# Fitting a minibinder to a bacterial nuclease family protein

The binder covers a surface of β-strands, with neighboring loops and a helix, on a bacterial bifunctional nuclease family protein. Much of this surface is nonpolar, with polar groups scattered around it.

Target sequence: MKQAEVIGILLDENSKVPIVVLKTLEDNMQLPIWIGPVEAMAIQNALDNVEPARPMTHDLIKEILFGLDVKVERVVITSLTDNTFYANLVLNSKGNEVIIDSRPSDAIAIALRTNSPIFIKEEVFETLKKEMDPDKRLSDYLDSLSPEDFGKYKM

Starting binder, 68 residues: NRRAESERRIQRALRIFRRAMRAWRASPKGRRLGPRATEQVRQRAFAIVALELPDPDELQELLRRIAQ

Co-folded model of the target and the binder:
């Protein structure tokens, strides 16, 4: 796994959808992830150390974990499958490891609030870097797509 | 110099991205599948070319040029 840091939030001017950018510490690889506007705000607030006027959901989650004496050990961006990035929250509850499936945006927002390290599994980059030539990687990706990849989520 | 190297990386990334999107839109899958599928392909294509850009400012500039 490669440790990463949050570089910031960019705006995709075409779609008006925010993008969180991760950058690996070892080799400076950048990974853009399109996220929702509420989650982008949560990430940006954490980056800026802003205390919001009302408690945000991710702040409440942090407080619940604190109240239960549960530590966030790390966040892991685990895979890119069917055009979706997946993440895990890795928790420690009384010496026991607990792994929670999460959207990358929520996991990142929590990691920033708990000062927990963020990692990206090598397979995420391997999926993007199958070939050394970016033209071939895009061609292989486009050839791999099926209608099921686009219709099996929240519609 | 650094600016010239950065410009070359951005231009290459832009060229690859645009070629991929043209190929997608011309393909049977691209013609059959709707705007949501095309948006997902666009995001994936951007992530692939972003691997070749070491500077966050280059990513921001690439996004700007794609929007043009």
């Amino acid at each position: 796994m490669k440790q990463a840091e949050v570089i910031g939030i960019l705006l995709d001017e075409n779609s008006k959808v925010p993008i969180v950018v991760l950058k690996t510490l070892e080799d400076n690889m950048q990974l853009p992830i399109w996220i929702g506007p509420v989650e982008a705000m949560a990430i940006q607030n954490a980056l800026d150390n802003v205390e919001p006027a009302r408690p945000m959901t991710h702040d409440l989650i942090k407080e619940i974990l604190f109240g239960l004496d549960v530590k966030v050990e790390r966040v892991v961006i685990t895979s890119l499958t069917d055009n979706t990035f997946y993440a895990n929250l890795v928790l420690n509850s009384k010496g026991n490891e607990v792994i929670i499936d999460s959207r990358p945006s929520d996991a990142i927002a929590i990691a920033l609030r708990t000062n927990s390290p963020i990692f990206i599994k090598e397979e995420v980059f391997e999926t993007l870097k199958k070939e050394m030539d970016p033209d071939k990687r895009l061609s292989d990706y486009l050839d791999s797509l099926s209608p099921e990849d686009f219709g099996k989520y929240k519609m | 110099n650094r600016r010239a190297e950065s410009e070359r990386r951005i231009q290459r990334a832009l060229r690859i991205f645009r070629r991929a999107m043209r190929a997608w839109r011309a393909s049977p899958k691209g013609r059959r599948l709707g705007p949501r599928a095309t948006e997902q392909v666009r995001q994936r294509a951007f992530a692939i070319v972003a691997l070749e850009l070491p500077d966050p400012d280059e990513l921001q500039e690439l996004l700007r040029r794609i929007a043009q």

Binder helix 3 lies across the target's Pro32, Trp34 and Leu128. The following loop hydrogen-bonds to target Gln30, and helix 4 covers target Ile7, Leu10 and Val21. All structures and binding effects here are inferred by computation, not observed. Below, residues belong to the binder unless assigned to the target.

## Variant 1

With isoleucine in place of Arg42 and tryptophan in place of Gln43, the binder should bind far less tightly than the starting design. On helix 3, Arg42 originally forms a salt bridge with target Asp12, and Gln43 rests on target Trp34. The variant cannot be placed reliably, so lost charge and added bulk are only possible causes.

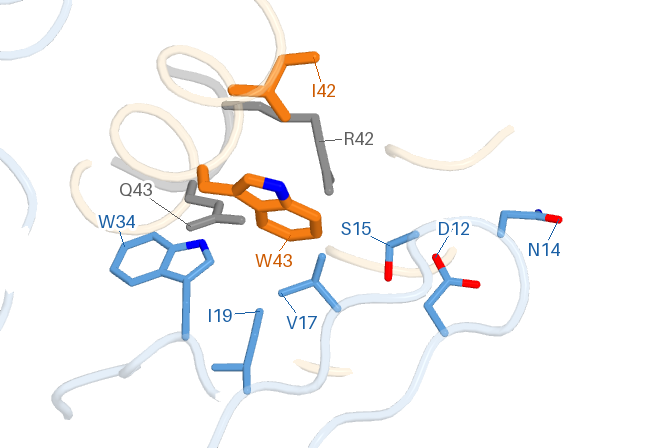
Ile42 and Trp43 (orange) and the old side chains (gray), with target residues including Asp12 and Trp34 (blue). Throughout, dashed lines are the polar contacts of just the one model drawn; a bond that most other predictions lack is treated as absent in the text.

## Variant 2

Isoleucine in place of Gln43, with glutamine in place of Ile66, is predicted to impair binding. Ile43 still meets target Trp34, and position 66 on helix 4 only grazes the target before and after. A branched side chain may fit the ring less well, but the contacts do not settle the cause.

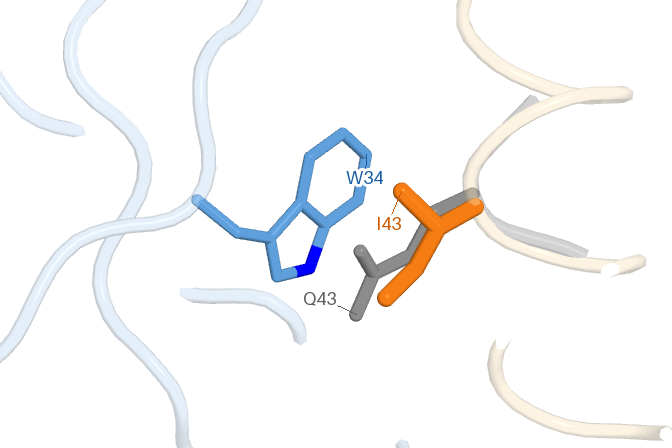
Isoleucine in place of Gln43, with target Trp34.

## Variant 3

Introduced into helix 4, alanine in place of Pro56 is a neutral change for modelled binding. Packing against target Ile7 gives way to a backbone hydrogen bond with target Gln30, perhaps an even exchange. The starting design stays.

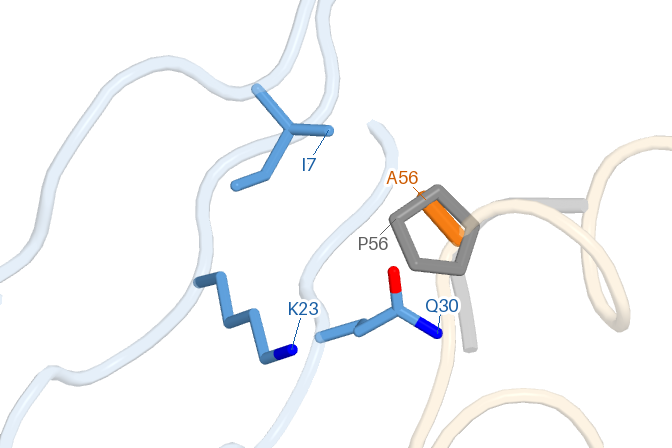
Alanine in place of Pro56, with target Ile7, Lys23 and Gln30.

## Variant 4

On this prediction, serine in place of Gln43 would make binding much weaker. No dependable bound arrangement emerges. Serine is polar like glutamine, but probably too short to cover target Trp34.

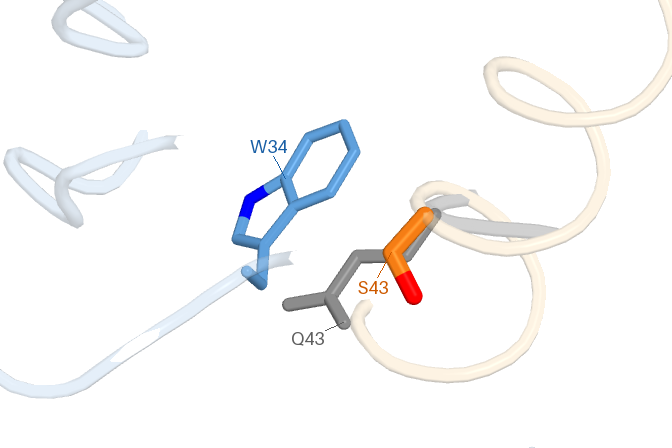
Serine in place of Gln43, with target Trp34.

## Variant 5

Built with tyrosine in place of Phe46 and valine in place of Leu53, this variant is expected to bind more weakly than the start. The ring on helix 3 still meets target Pro32 and Trp34, and loop position 53 keeps its backbone hydrogen bond to target Gln30. These preserved contacts leave the loss unexplained.

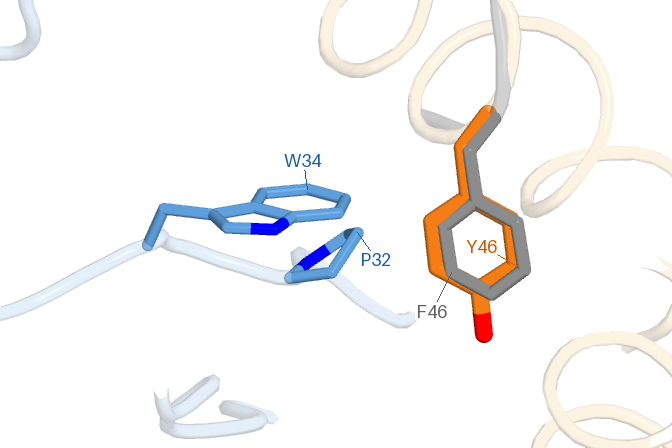
Tyrosine in place of Phe46, with target Pro32 and Trp34.

## Variant 6

Glycine in place of Arg19, with tyrosine in place of Ala47, is computed to lower affinity. Position 19 has no lasting target contact in either form. Tyr47 keeps alanine's contacts with target Pro32 and Leu128 and adds target Trp34 and Phe85. The ring may crowd the interface, or flexible glycine may destabilize helix 1.

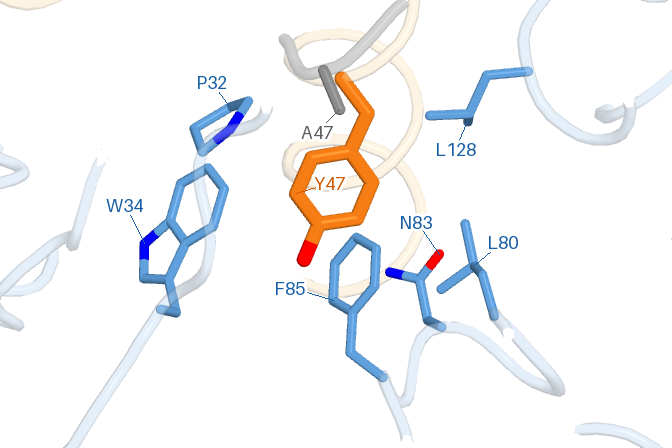
Tyrosine in place of Ala47, with target Pro32, Trp34, Phe85 and Leu128.

## Variant 7

The variant with arginine in place of Gln43 should bind more tightly than the start. Like glutamine, arginine lies against target Trp34, but its length and positive charge may suit the electron-rich ring better. Elsewhere, Arg12 gains a salt bridge to target Asp133, and Val41 meets target Phe150. Arg43 is carried forward.

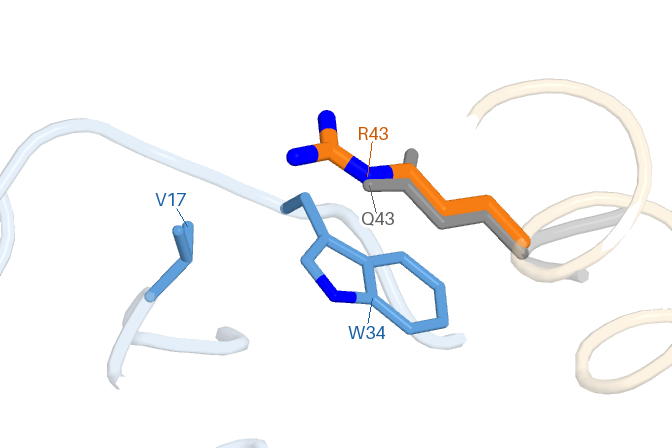
Arginine in place of Gln43, with target Val17 and Trp34.

## Variant 8

Alanine in place of Gln40, with isoleucine in place of Pro54, impairs predicted binding relative to the best design so far. Position 40 on helix 3 loses its close contact with target Asn83, while loop position 54 remains at the fringe of the interface. Either substitution could be responsible, and the pair is dropped.

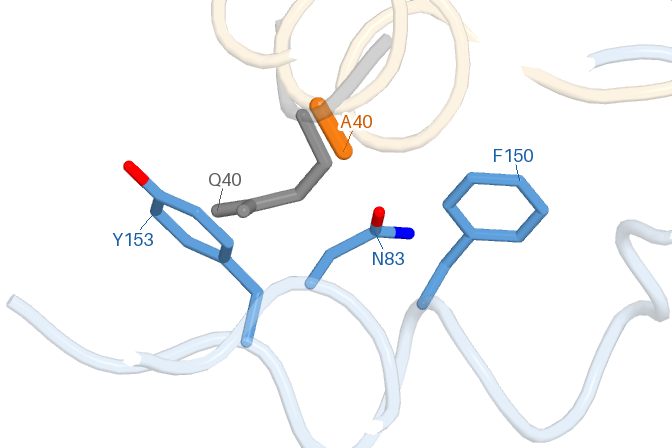
Alanine in place of Gln40, with target Asn83, Phe150 and Tyr153.

## Variant 9

Introduced together, isoleucine in place of Pro54 and phenylalanine in place of Pro56 improve modelled binding. Where Pro56 touches target Ile7 and Gln30, Phe56 spreads over target Ile7, Gly8, Leu10 and Val21, and its backbone hydrogen-bonds to target Gln30. Ile54 remains peripheral. Covering the nonpolar strand surface plausibly explains the gain, although Phe56 is not tested alone. Both substitutions are kept.

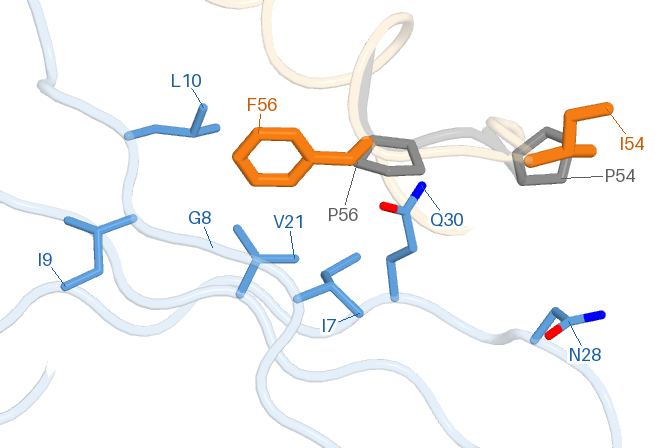
Phenylalanine and isoleucine in place of Pro56 and Pro54, with target Ile7, Gly8, Leu10, Val21 and Gln30.

## Variant 10

On this prediction, valine in place of Ala37 and tyrosine in place of Arg44 would make binding weaker. On helix 3, Val37 gains contact with target Phe150. Tyr44 stays against target Leu80 and Leu128 and reaches target Tyr141. However, target Asn83 loses both Arg44's hydrogen bond and Gln40's packing, which may outweigh these additions.

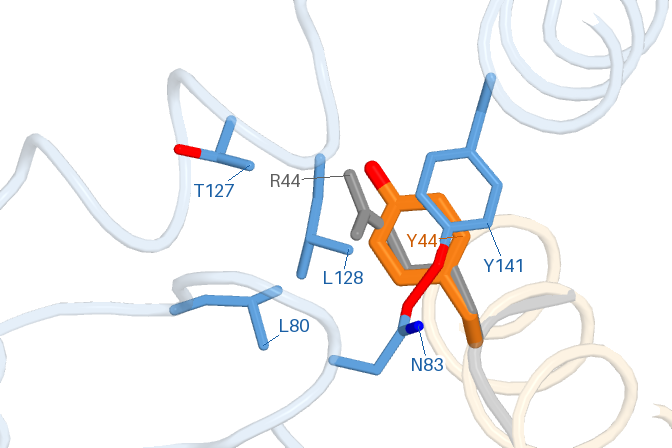
Tyrosine in place of Arg44, with target Leu80, Asn83, Leu128 and Tyr141.

## Variant 11

Built from the best design so far, the variant with alanine in place of Gln40 is predicted to bind about equally well. Its packing shifts from target Asn83 to target Phe150, and Arg36 meets target Tyr153, possibly compensating. Gln40 stays.

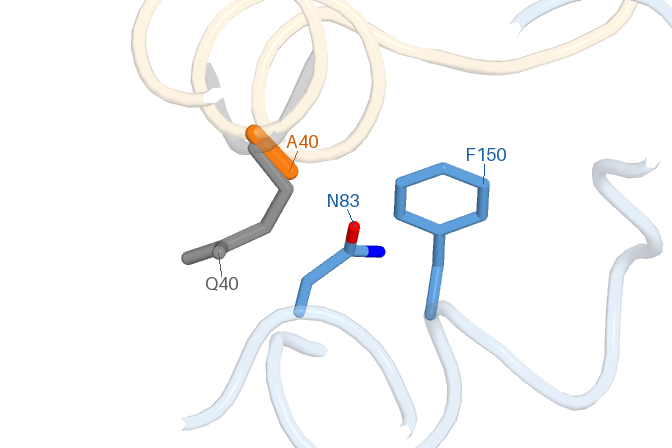
Alanine in place of Gln40, with target Asn83 and Phe150.

## Variant 12

Leucine in place of Ile16, with isoleucine in place of Val41, is computed to preserve affinity. On helix 1, position 16 loosens its contact with target Leu138. On helix 3, position 41, lacking a steady partner beforehand, reaches target Leu142 and Phe150. The effects may cancel, and neither substitution is kept.

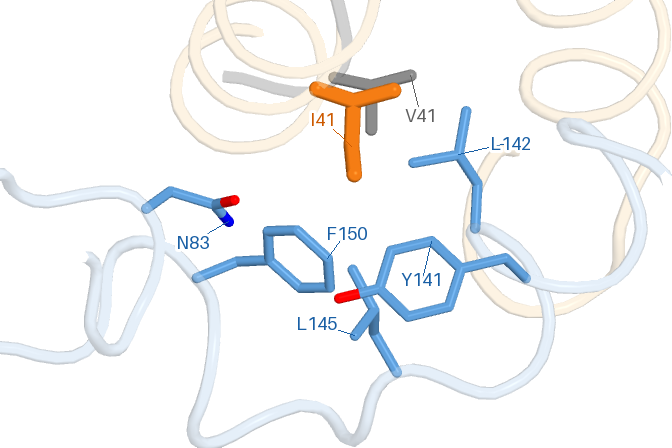
Isoleucine in place of Val41, with target Tyr141, Leu142, Leu145 and Phe150.

## Variant 13

With threonine in place of Ile48 and valine in place of Ile66, the binder should bind more tightly than the best design so far. Ile48, on helix 3, rests against target Leu128 and Leu138. Thr48 meets target Leu128 and Met132 and hydrogen-bonds to that leucine's backbone. Val66 merely brushes target Asn14, while Arg44 gains packing against target Asn83. Threonine's pairing of hydroxyl and methyl groups may help, but its effect is not isolated. Both substitutions are carried forward.

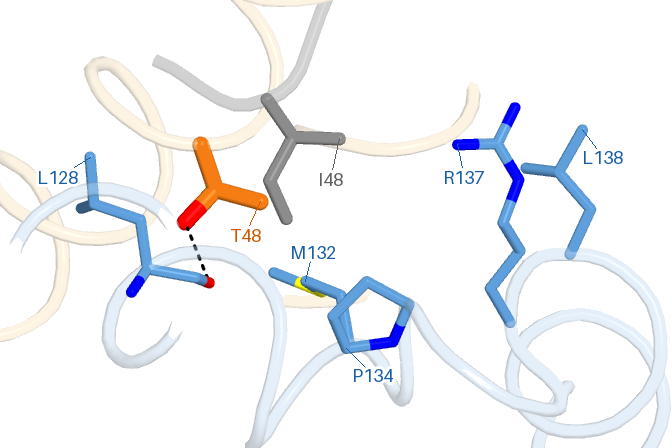
Threonine in place of Ile48, with target Leu128, Met132 and Leu138.

## Variant 14

Phenylalanine in place of Asp55, with serine in place of Leu59, severely impairs predicted binding. Beforehand, the loop backbone at Asp55 bonds to target Gln30, and Leu59 covers target Leu10, Val21 and Gln30. The variant's placement is uncertain. Serine may leave that patch exposed, or losing aspartate may unsettle the start of helix 4.

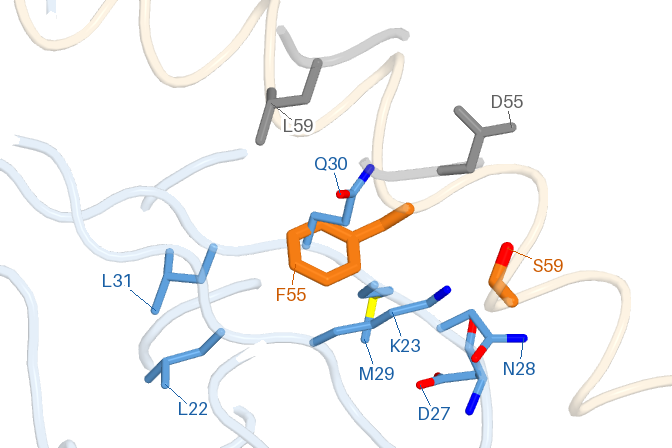
Phe55 and Ser59 laid onto the earlier design's pose, with target Lys23, Met29 and Gln30.

## Variant 15

Introduced into the updated binder, alanine in place of Gln40 is again neutral for modelled binding. Glutamine's packing against target Asn83 dwindles to glancing contacts with target Asn83, Phe150 and Met155, suggesting that it contributes little. The substitution is not adopted.

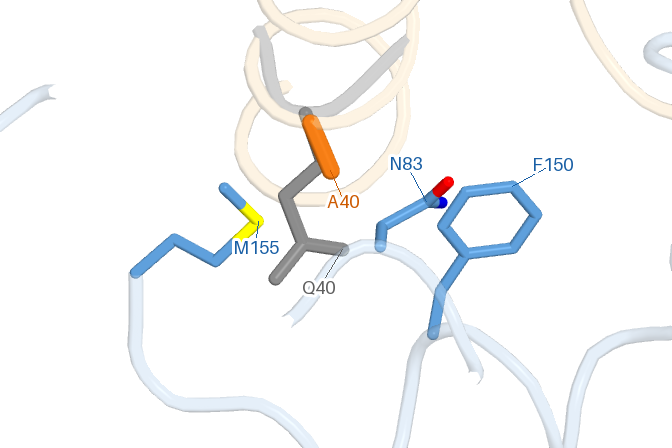
Alanine in place of Gln40, with the old binder laid onto the new pose beside target Asn83, Phe150 and Met155.

## Variant 16

On this prediction, histidine in place of Phe56 and tyrosine in place of Leu59 would make binding much weaker. His56 loses target Gly8 and Val21 and the backbone bond to target Gln30. Tyr59 trades target Leu10 for target Pro32, while Ala50 and Leu51 lose contacts. A more polar ring beside a bulkier neighbor may disturb the seating of both helices.

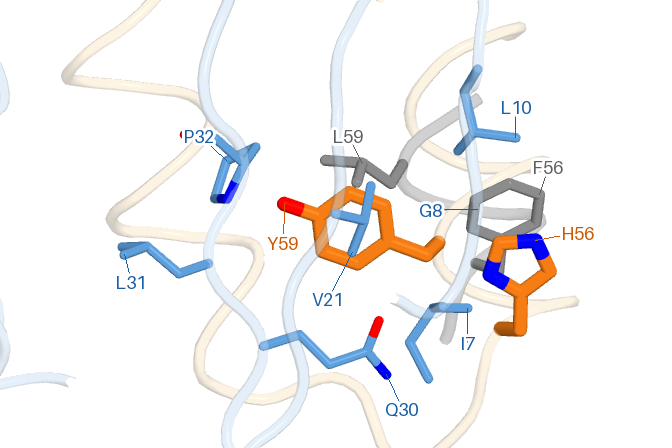
Histidine and tyrosine in place of Phe56 and Leu59, with target Ile7, Leu10, Val21, Gln30 and Pro32.

## What the target asks of a binder

Variant 13 is the best design overall, predicted to bind far better than the start, with a confidently modelled interface. It carries Arg43, Thr48, Ile54, Phe56 and Val66.

Final sequence: NRRAESERRIQRALRIFRRAMRAWRASPKGRRLGPRATEQVRRRAFATVALELIDFDELQELLRRVAQ

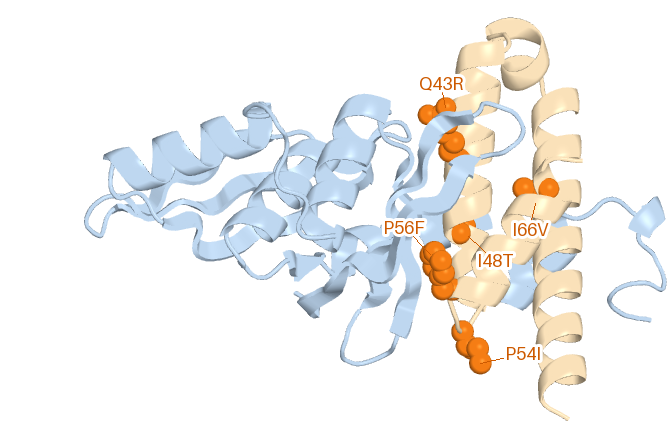
The final complex, with the target pale blue, the binder pale orange and side chains that differ from the start as orange spheres.

On helix 3, the predictions favor a long, flexible side chain at position 43 against target Trp34, with arginine the best tried. Phe46, Ala47 and Ala50 cover target Pro32, while Arg42 and Arg44 supply polar partners for target Asp12, Asn83 and Glu131. The favored design also has a small hydrogen-bonding residue at 48, beside target Leu128.

On helix 4, the predictions favor a nonpolar ring at 56 and leucine at 59 over target Leu10 and Val21, with backbone bonds to target Gln30 preserved. Positions 54 and 66 remain peripheral, and position 40 tolerates alanine.

The clearest change to avoid is shortening position 43 to serine. Paired substitutions also caution, less directly, against replacing Arg42 or Leu59 and against tyrosine at 44, 46 or 47. Extra contacts alone do not ensure stronger predicted binding.